Researcher: The target is a bacterial ester cyclase: MTTEANKAVVQAFYDAINRREFDLLAQYCHSDLKFYHQMDTPHHGVEGFVASEKQNFDAFDDWTMPIVELIAEGDKVAAYLVFQGIHSGLHQGVPATGKKLRFSLLMLLTLKDGKIIEKRAHFDRMDIRNQLA

The starting design is an 88-residue minibinder: MTVQEGKEKLIELLNELAKFGDIQFQMIAEDVKYDPNMTREEAITFTQFAINMLDWVNEKMKGTVLEIDDETYKRVKKKLEEVKRKLQ

Predicted starting complex, target first:
């Protein structure tokens, strides 16, 4: 797959998220998907991944997470995104605060056969905790 | 209970819960683990976050791949409440 084709898959994946079409996310994922929110501990499985994504976004009202930049090389795509939303539901055990949350994310994705097979997320959790305190 | 003892027990329980697949338990555990300056009040607060998350999963994730069985829910919730009480 070309780097442009890989970027198009990642763009479509985040477009589906921004449209709240979580039941479509599995179409972009390889059956062997692993994903990380921690540096060293993968989680496996497309069904659990989709459920976790939906759970995370459902904690916010009026949210957006546009891609600001996409860079690709080899089988890798790096996506720089900005999340913004209103904290309206339970998020990591924190009850709704009504506060506006805004932060940047860097995602490193690996593609195989036109599907996302690995996803690593990087963002500042202390900044999020401070905004919602 | 000391703050350090409370943190260690909280992390243990959260890592057990994370084995059921909900990554948010692991994220809470990491926030506790890597905060060297966590106060007693904060340790109580993070224990409550763990309880909130456990209750939410028990209520919302039944029948899904993220489900936690009733025996584990009751046992771990009791232990989390004990940690909270002993830190207070």
């Amino acid at each position: 797959m070309t780097t442009e084709a890989n970027k198009a898959v990642v763009q479509a994946f985040y477009d589906a998220i921004n449209r709240r079409e979580f039941d479509l996310l599995a179409q972009y994922c390889h059956s062997d998907l692993k994903f990380y929110h921690q540096m060293d501990t993968p989680h496996h499985g497309v069904e659990g991944f989709v459920a976790s994504e939906k759970q995370n976004f459902d904690a916010f009202d009026d949210w957006t997470m546009p891609i600001v930049e996409l860079i690709a090389e080899g089988d890798k795509v790096a996506a720089y995104l900005v999340f913004q939303g209103i904290h309206s539901g339970l998020h990591q055990g924190v009850p709704a605060t009504g506060k506006k949350l805004r932060f940047s994310l860097l995602m490193l994705l690996t593609l195989k056969d036109g599907k996302i097979i690995e996803k690593r997320a990087h963002f500042d959790r202390m900044d999020i905790r401070n905004q919602l305190a | 209970m000391t703050v350090q003892e409370g943190k260690e027990k909280l992390i243990e329980l959260l890592n057990e819960l994370a084995k059921f697949g909900d990554i948010q338990f692991q994220m809470i555990a990491e926030d506790v683990k890597y905060d060297p300056n966590m106060t007693r009040e904060e340790a109580i607060t993070f224990t409550q976050f763990a309880i909130n998350m456990l209750d939410w999963v028990n209520e919302k994730m039944k029948g899904t791949v993220l489900e936690i069985d009733d025996e584990t829910y009751k046992r771990v919730k009791k232990k989390l409440e004990e940690v909270k009480r002993k830190l207070q």

Where do they meet?

Modeller: The site spans the target's helical stretch from Glu47 to Asn56, loops carrying His37, His43 and Leu90 to Pro95, and a helix bearing Arg125 and Arg129. All structures and effects here are computed by comparing modelled interfaces, not measured.

Researcher: Binder Val65 rests against target Glu47. I claim p.Val65Ile is predicted to bind better. Agree or disagree?

Modeller: Disagree; it's about equal. Isoleucine keeps that contact, and its extra carbon seems to add little. Valine stays.

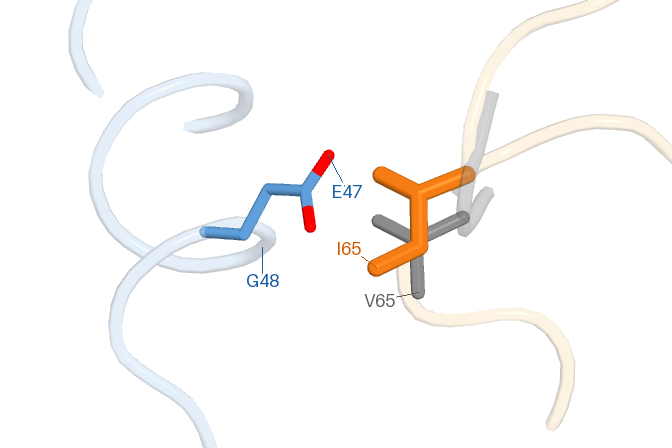
The p.Val65Ile swap near Glu47 and Gly48, with the old side chain gray, the new one orange and target residues blue. Throughout, dashed lines are the polar contacts of just the one model drawn; a bond that most other predictions lack is treated as absent in the text.

Researcher: Binder Gln26 touches target Gln38 and hydrogen-bonds to Thr41 and His43. Is p.Gln26Met likely to harm binding?

Modeller: No, likely neutral. Methionine only leans on Thr41, so those hydrogen bonds appear dispensable. Glutamine stays.

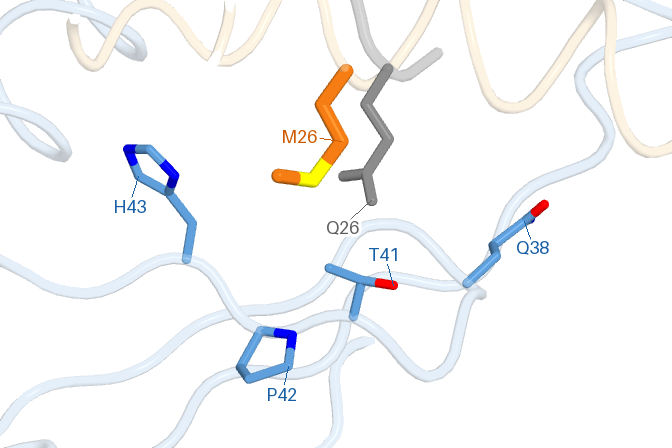
The p.Gln26Met swap with target Gln38, Thr41 and His43.

Researcher: Binder Asp35 forms a salt bridge with target Arg129. Is predicted binding better after p.Asp35Glu, or not?

Modeller: Not better; unchanged, so aspartate stays. Glutamate loses the bridge and just grazes target Met126, suggesting that this charge pair contributes little.

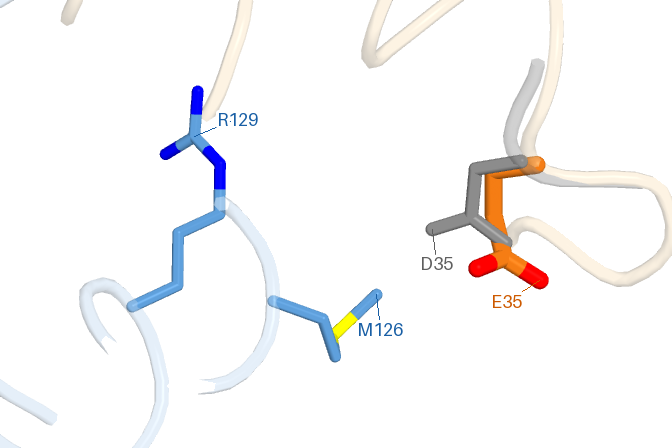
The p.Asp35Glu swap with target Met126 and Arg129.

Researcher: Binder Phe49 lies against target Gly93 and Val94. Suppose I say p.Phe49Arg improves predicted binding?

Modeller: I disagree; it's level and isn't adopted. Arginine keeps both contacts and hydrogen-bonds to the backbone of target Gln92, perhaps making up for the lost ring.

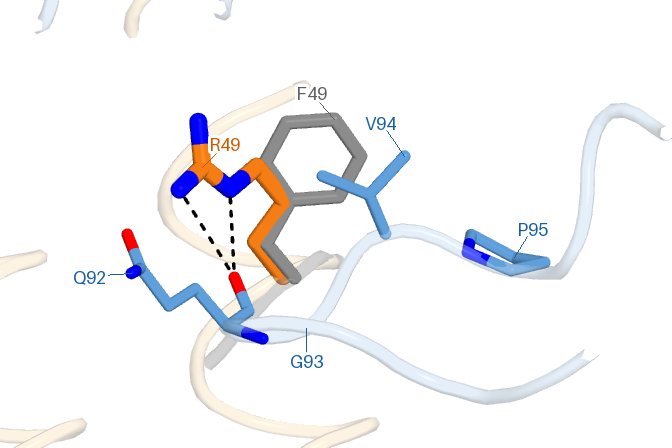
The p.Phe49Arg swap beside target Gln92 to Pro95.

Researcher: Binder Ile23 nestles against target Phe35, His37 and His43. Is p.Ile23Ala likely to hurt?

Modeller: No, it's predicted to be neutral, though isoleucine stays. Alanine reaches only His37, so the bulk here apparently matters less than its contacts suggest.

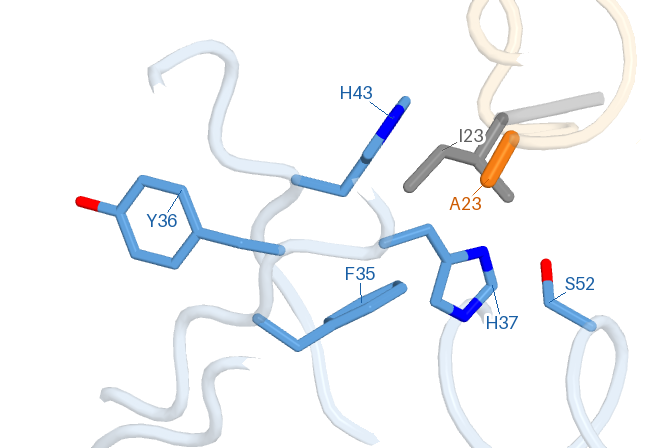
The p.Ile23Ala swap with target Phe35, His37 and His43.

Researcher: Binder Leu66 touches target Ala51, while Phe49 covers target Gly93 and Val94. Does p.Phe49Ser with p.Leu66Phe improve predicted binding?

Modeller: No, it's far worse and is discarded. Serine loses Val94, while the new ring touches target Gly48 and Ala51. Binder Gln24, Met27 and Asp35 each lose a polar bond, though others form. Neither swap can be blamed separately.

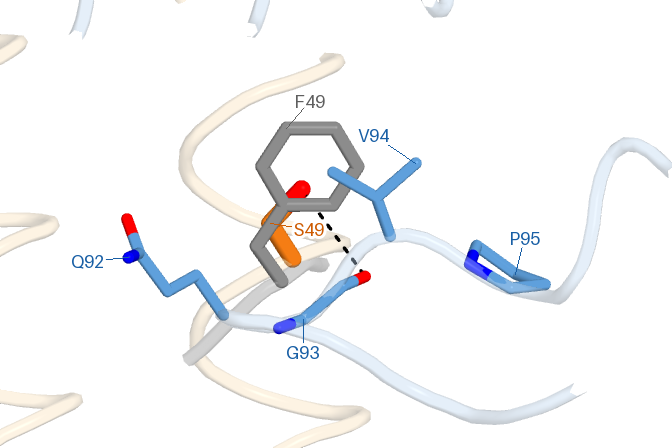
The p.Phe49Ser swap beside target Gln92 to Pro95.

Researcher: Back to binder Gln26, hydrogen-bonded to target Thr41 and His43. My claim is that p.Gln26Arg binds better in the model.

Modeller: Disagree; it's much the same, so glutamine remains. Arginine touches Thr41 and still bonds to His43. This position seems to accept varied long side chains.

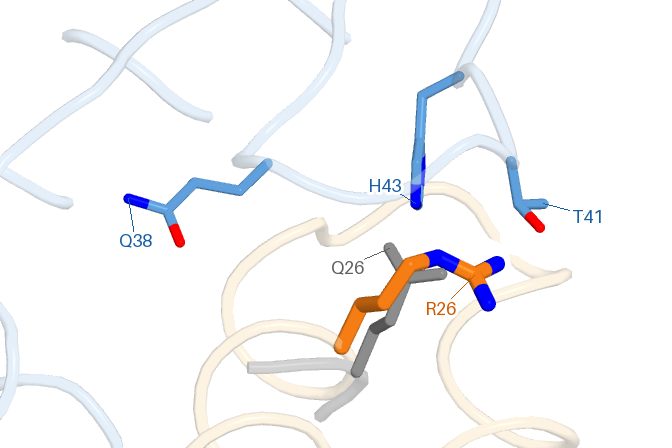
The p.Gln26Arg swap with target Gln38, Thr41 and His43.

Researcher: Binder Trp56 contacts target Gln55 and Leu90. Is p.Trp56Arg likely to be harmful together with p.Phe49Leu, at the Gly93 and Val94 contact?

Modeller: Yes, likely very harmful, so both are dropped. Leucine keeps its partners, but arginine retains only Leu90, and binder Gln24 loses its hydrogen bond to target Gln55. A charge may suit Leu90 poorly, though the pair doesn't isolate that.

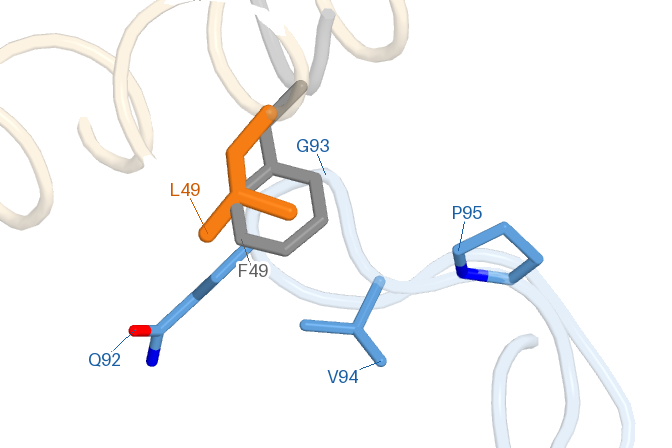
The p.Phe49Leu swap beside target Gln92 to Pro95.

Researcher: Binder Ile28 rests on target Gln92, and binder Met38 brushes target Arg129. Is predicted binding better after p.Ile28Glu with p.Met38Val?

Modeller: No, it's worse, and neither is kept. Both positions lose steady contact with the target, and binder Asp35 loses its salt bridge. Reduced packing may be responsible, from either swap or both.

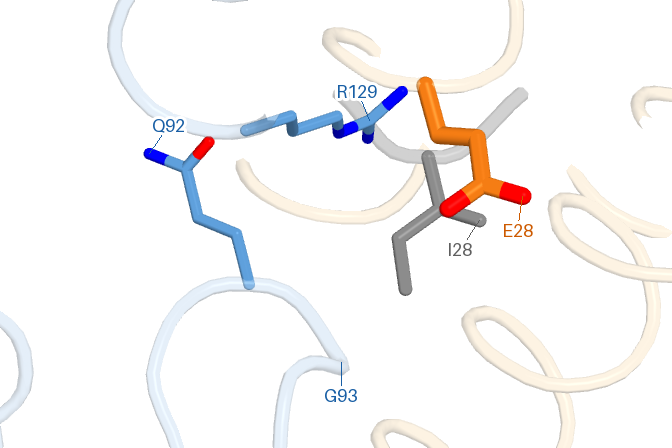
The p.Ile28Glu swap with target Gln92, Gly93 and Arg129.

Researcher: Binder Met27 sits among target His37, Gln92, Phe123 and Arg125. I claim p.Met27Tyr, with p.Phe49Pro beside target Gly93 and Val94, raises predicted affinity.

Modeller: Disagree; it falls sharply, and the pair is dropped. Tyrosine keeps those neighbours and adds a hydrogen bond to His37, while proline loses Val94. Proline could strain the binder's third helix, or tyrosine could crowd its site.

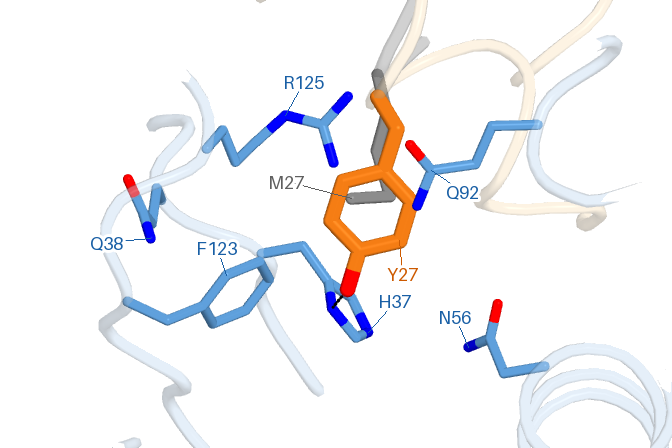
The p.Met27Tyr swap with target His37, Gln92, Phe123 and Arg125.

Researcher: Is p.Phe49Leu alone, replacing the ring against target Gly93 and Val94, likely to be harmful?

Modeller: Yes, likely harmful, so the starting design remains the best design so far. Leucine touches both residues, and binder Asp35 loses its bridge. That bridge seemed expendable earlier, so the contacts don't explain the decline.

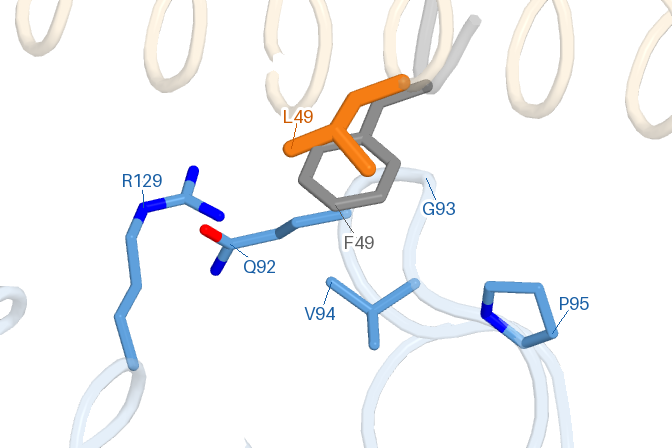
The p.Phe49Leu swap with target Gly93, Val94 and Arg129.

Researcher: Binder Trp56 lies against target Gln55 and Leu90. Is predicted binding better after p.Trp56Phe, or not?

Modeller: Better, yes, and this mutant becomes the best design so far. Phenylalanine keeps both contacts. A smaller, wholly nonpolar ring may fit more comfortably beside Leu90.

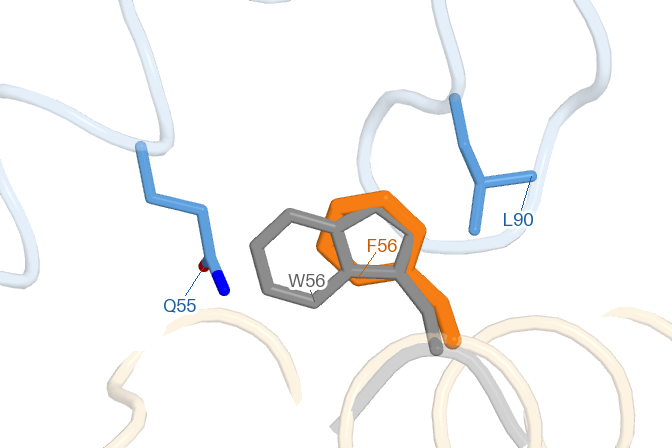
The p.Trp56Phe swap with target Gln55 and Leu90.

Researcher: Binder Leu66 touches only target Ala51. I claim that adding p.Leu66Phe improves predicted binding. Agree?

Modeller: Agree, and it's carried forward. The ring spreads across target Ala51, Ser52 and Gln55, although binder Phe56 gives up Gln55. The small side chains on this helix probably leave room for a broad, flat partner.

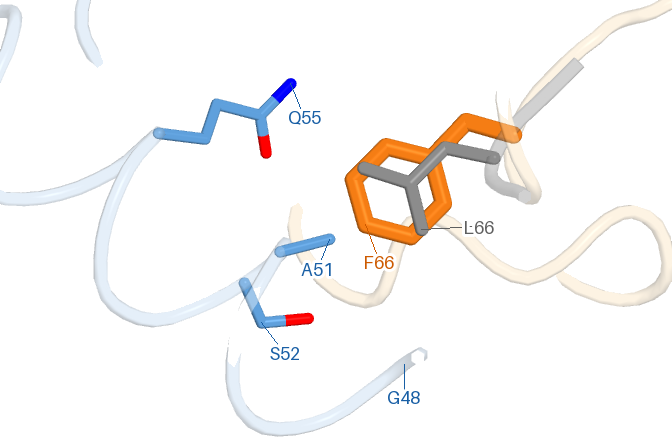
The p.Leu66Phe swap with target Ala51, Ser52 and Gln55.

Researcher: Binder Met27 contacts target His37, Gln92, Phe123 and Arg125. Is p.Met27Gln likely to do damage?

Modeller: No, likely neutral; methionine stays. Glutamine loses Phe123 and the backbone hydrogen bond to Arg125 but bonds to Gln92. Similar length and flexibility may make that an even trade.

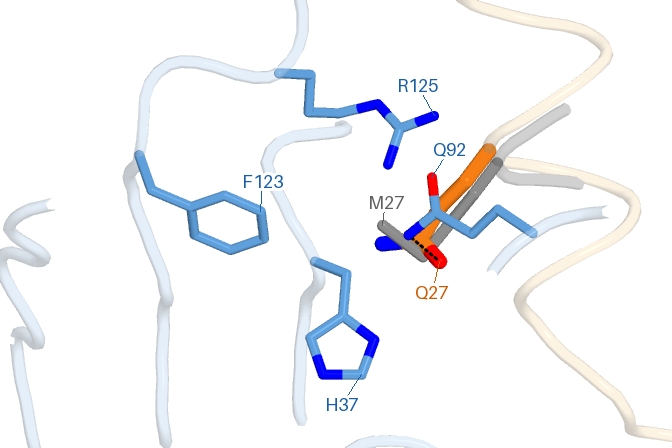
The p.Met27Gln swap with target His37, Gln92, Phe123 and Arg125.

Researcher: Binder Asp22 hydrogen-bonds to target Gln55. Is predicted binding better after p.Asp22Phe?

Modeller: No, it's worse, so aspartate stays. The ring leans on Gln55 without that bond, and binder Gln24 and Phe66 lose their hold on Gln55 too. Bulk here probably disturbs several neighbours at once.

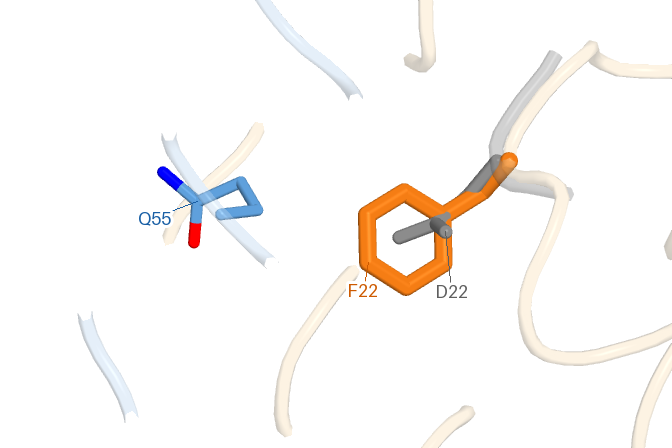
The p.Asp22Phe swap with target Gln55.

Researcher: Binder Phe46 rests on target Arg129. I claim p.Phe46Met, with p.Met27Phe among target His37, Gln92, Phe123 and Arg125, binds better in the model.

Modeller: Disagree; it binds far worse, and neither is kept. Phe27 preserves the contacts, but Met46 hardly reaches Arg129, and binder Glu30 loses a salt bridge to Arg125. Crowding at 27 or losing the ring against arginine could each contribute.

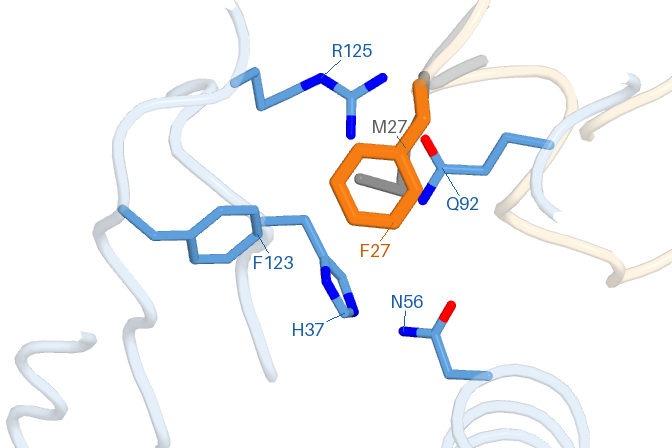
The p.Met27Phe swap with target His37, Gln92, Phe123 and Arg125.

Researcher: Binder Phe66 covers target Ala51, Ser52 and Gln55. Is p.Phe66Ala likely to be harmful?

Modeller: Yes, likely harmful, so phenylalanine stays. Alanine makes no lasting contact, and binder Gln24 loses its bond to Gln55. That supports the idea that covering this helix matters.

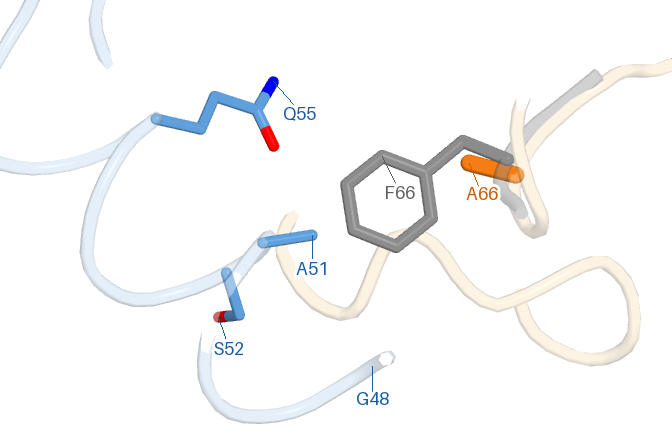
The p.Phe66Ala swap with target Ala51, Ser52 and Gln55.

Researcher: Binder Phe49 touches target Gly93 and Val94, and binder Met53 touches target Gln92. Is predicted binding better after p.Phe49Asn with p.Met53Leu?

Modeller: Better, yes, and both join the best design so far. Asparagine touches only Gly93, and leucine skims target Gln55, Leu90 and Gly93. Binder Glu42 gains a salt bridge to target Arg129, while Gln24 trades its Gln55 bond for packing and Phe66 loses Gln55. The contacts offer no clear explanation, and neither swap earns sole credit.

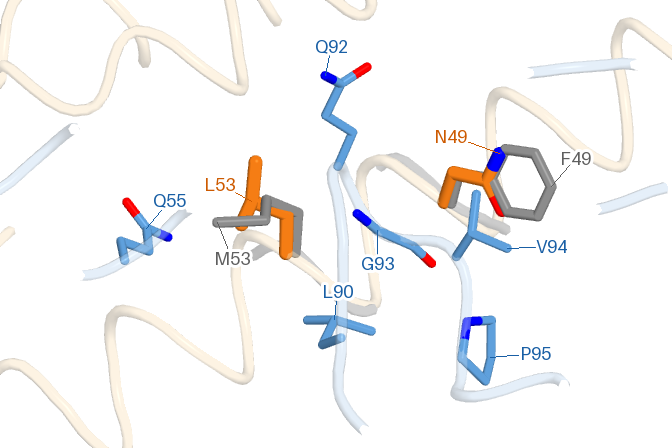
The p.Phe49Asn and p.Met53Leu swaps with target Gln55, Leu90 and Gln92 to Pro95.

Researcher: Binder Gln24 touches target Gln55 and hydrogen-bonds to the Gln92 backbone, while binder Glu30 pairs with target Arg125. I claim p.Gln24Val with p.Glu30Asp improves predicted binding.

Modeller: Disagree; it's far worse and is dropped. The model cannot place this mutant reliably, so its contacts are unknown. Valine's side chain cannot hydrogen-bond and aspartate has less reach, so either might matter.

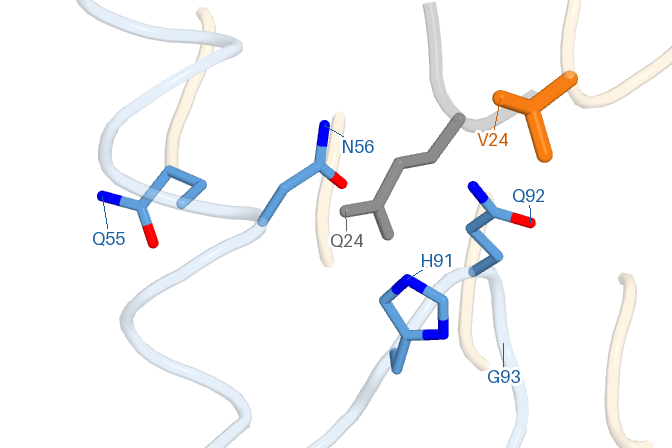
The p.Gln24Val swap with target Gln55, Asn56 and Gln92.

Researcher: Which design comes out best overall?

Modeller: The one carrying p.Phe49Asn, p.Met53Leu, p.Trp56Phe and p.Leu66Phe. It has a confidently modelled interface and is predicted to bind far better than the start.

Its sequence is: MTVQEGKEKLIELLNELAKFGDIQFQMIAEDVKYDPNMTREEAITFTQNAINLLDFVNEKMKGTVFEIDDETYKRVKKKLEEVKRKLQ

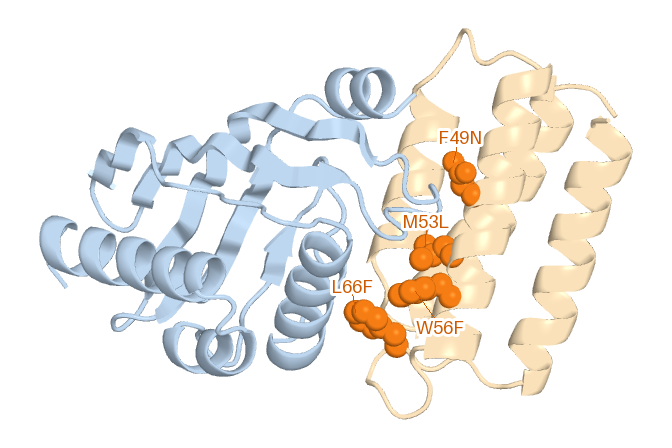
The final complex, with the target pale blue, the binder pale orange and side chains that differ from the start as orange spheres.

Researcher: So what does this target want from a binder?

Modeller: The predictions most clearly favor phenylalanine at binder positions 56, against target Leu90, and 66, over target Ala51 and Ser52. They also favor Asp22 for hydrogen bonding to target Gln55, and Asn49 with Leu53 as a pair near target Gly93.

The modelled interface also uses binder Gln24 and Ile28 at target Gln92, a flexible methionine or glutamine at 27, Phe46 against target Arg129, and acidic residues facing both target arginines, though their individual importance is less certain. Binder positions 23, 26, 35 and 65 tolerate the swaps tried.

The predictions argue against a ring at 22, alanine at 66 and leucine at 49. Rings at 27, serine or proline at 49, arginine at 56, and replacing Gln24, Ile28, Glu30, Met38 or Phe46 also warrant caution, but those fare badly in pairs, where the blame can't be divided.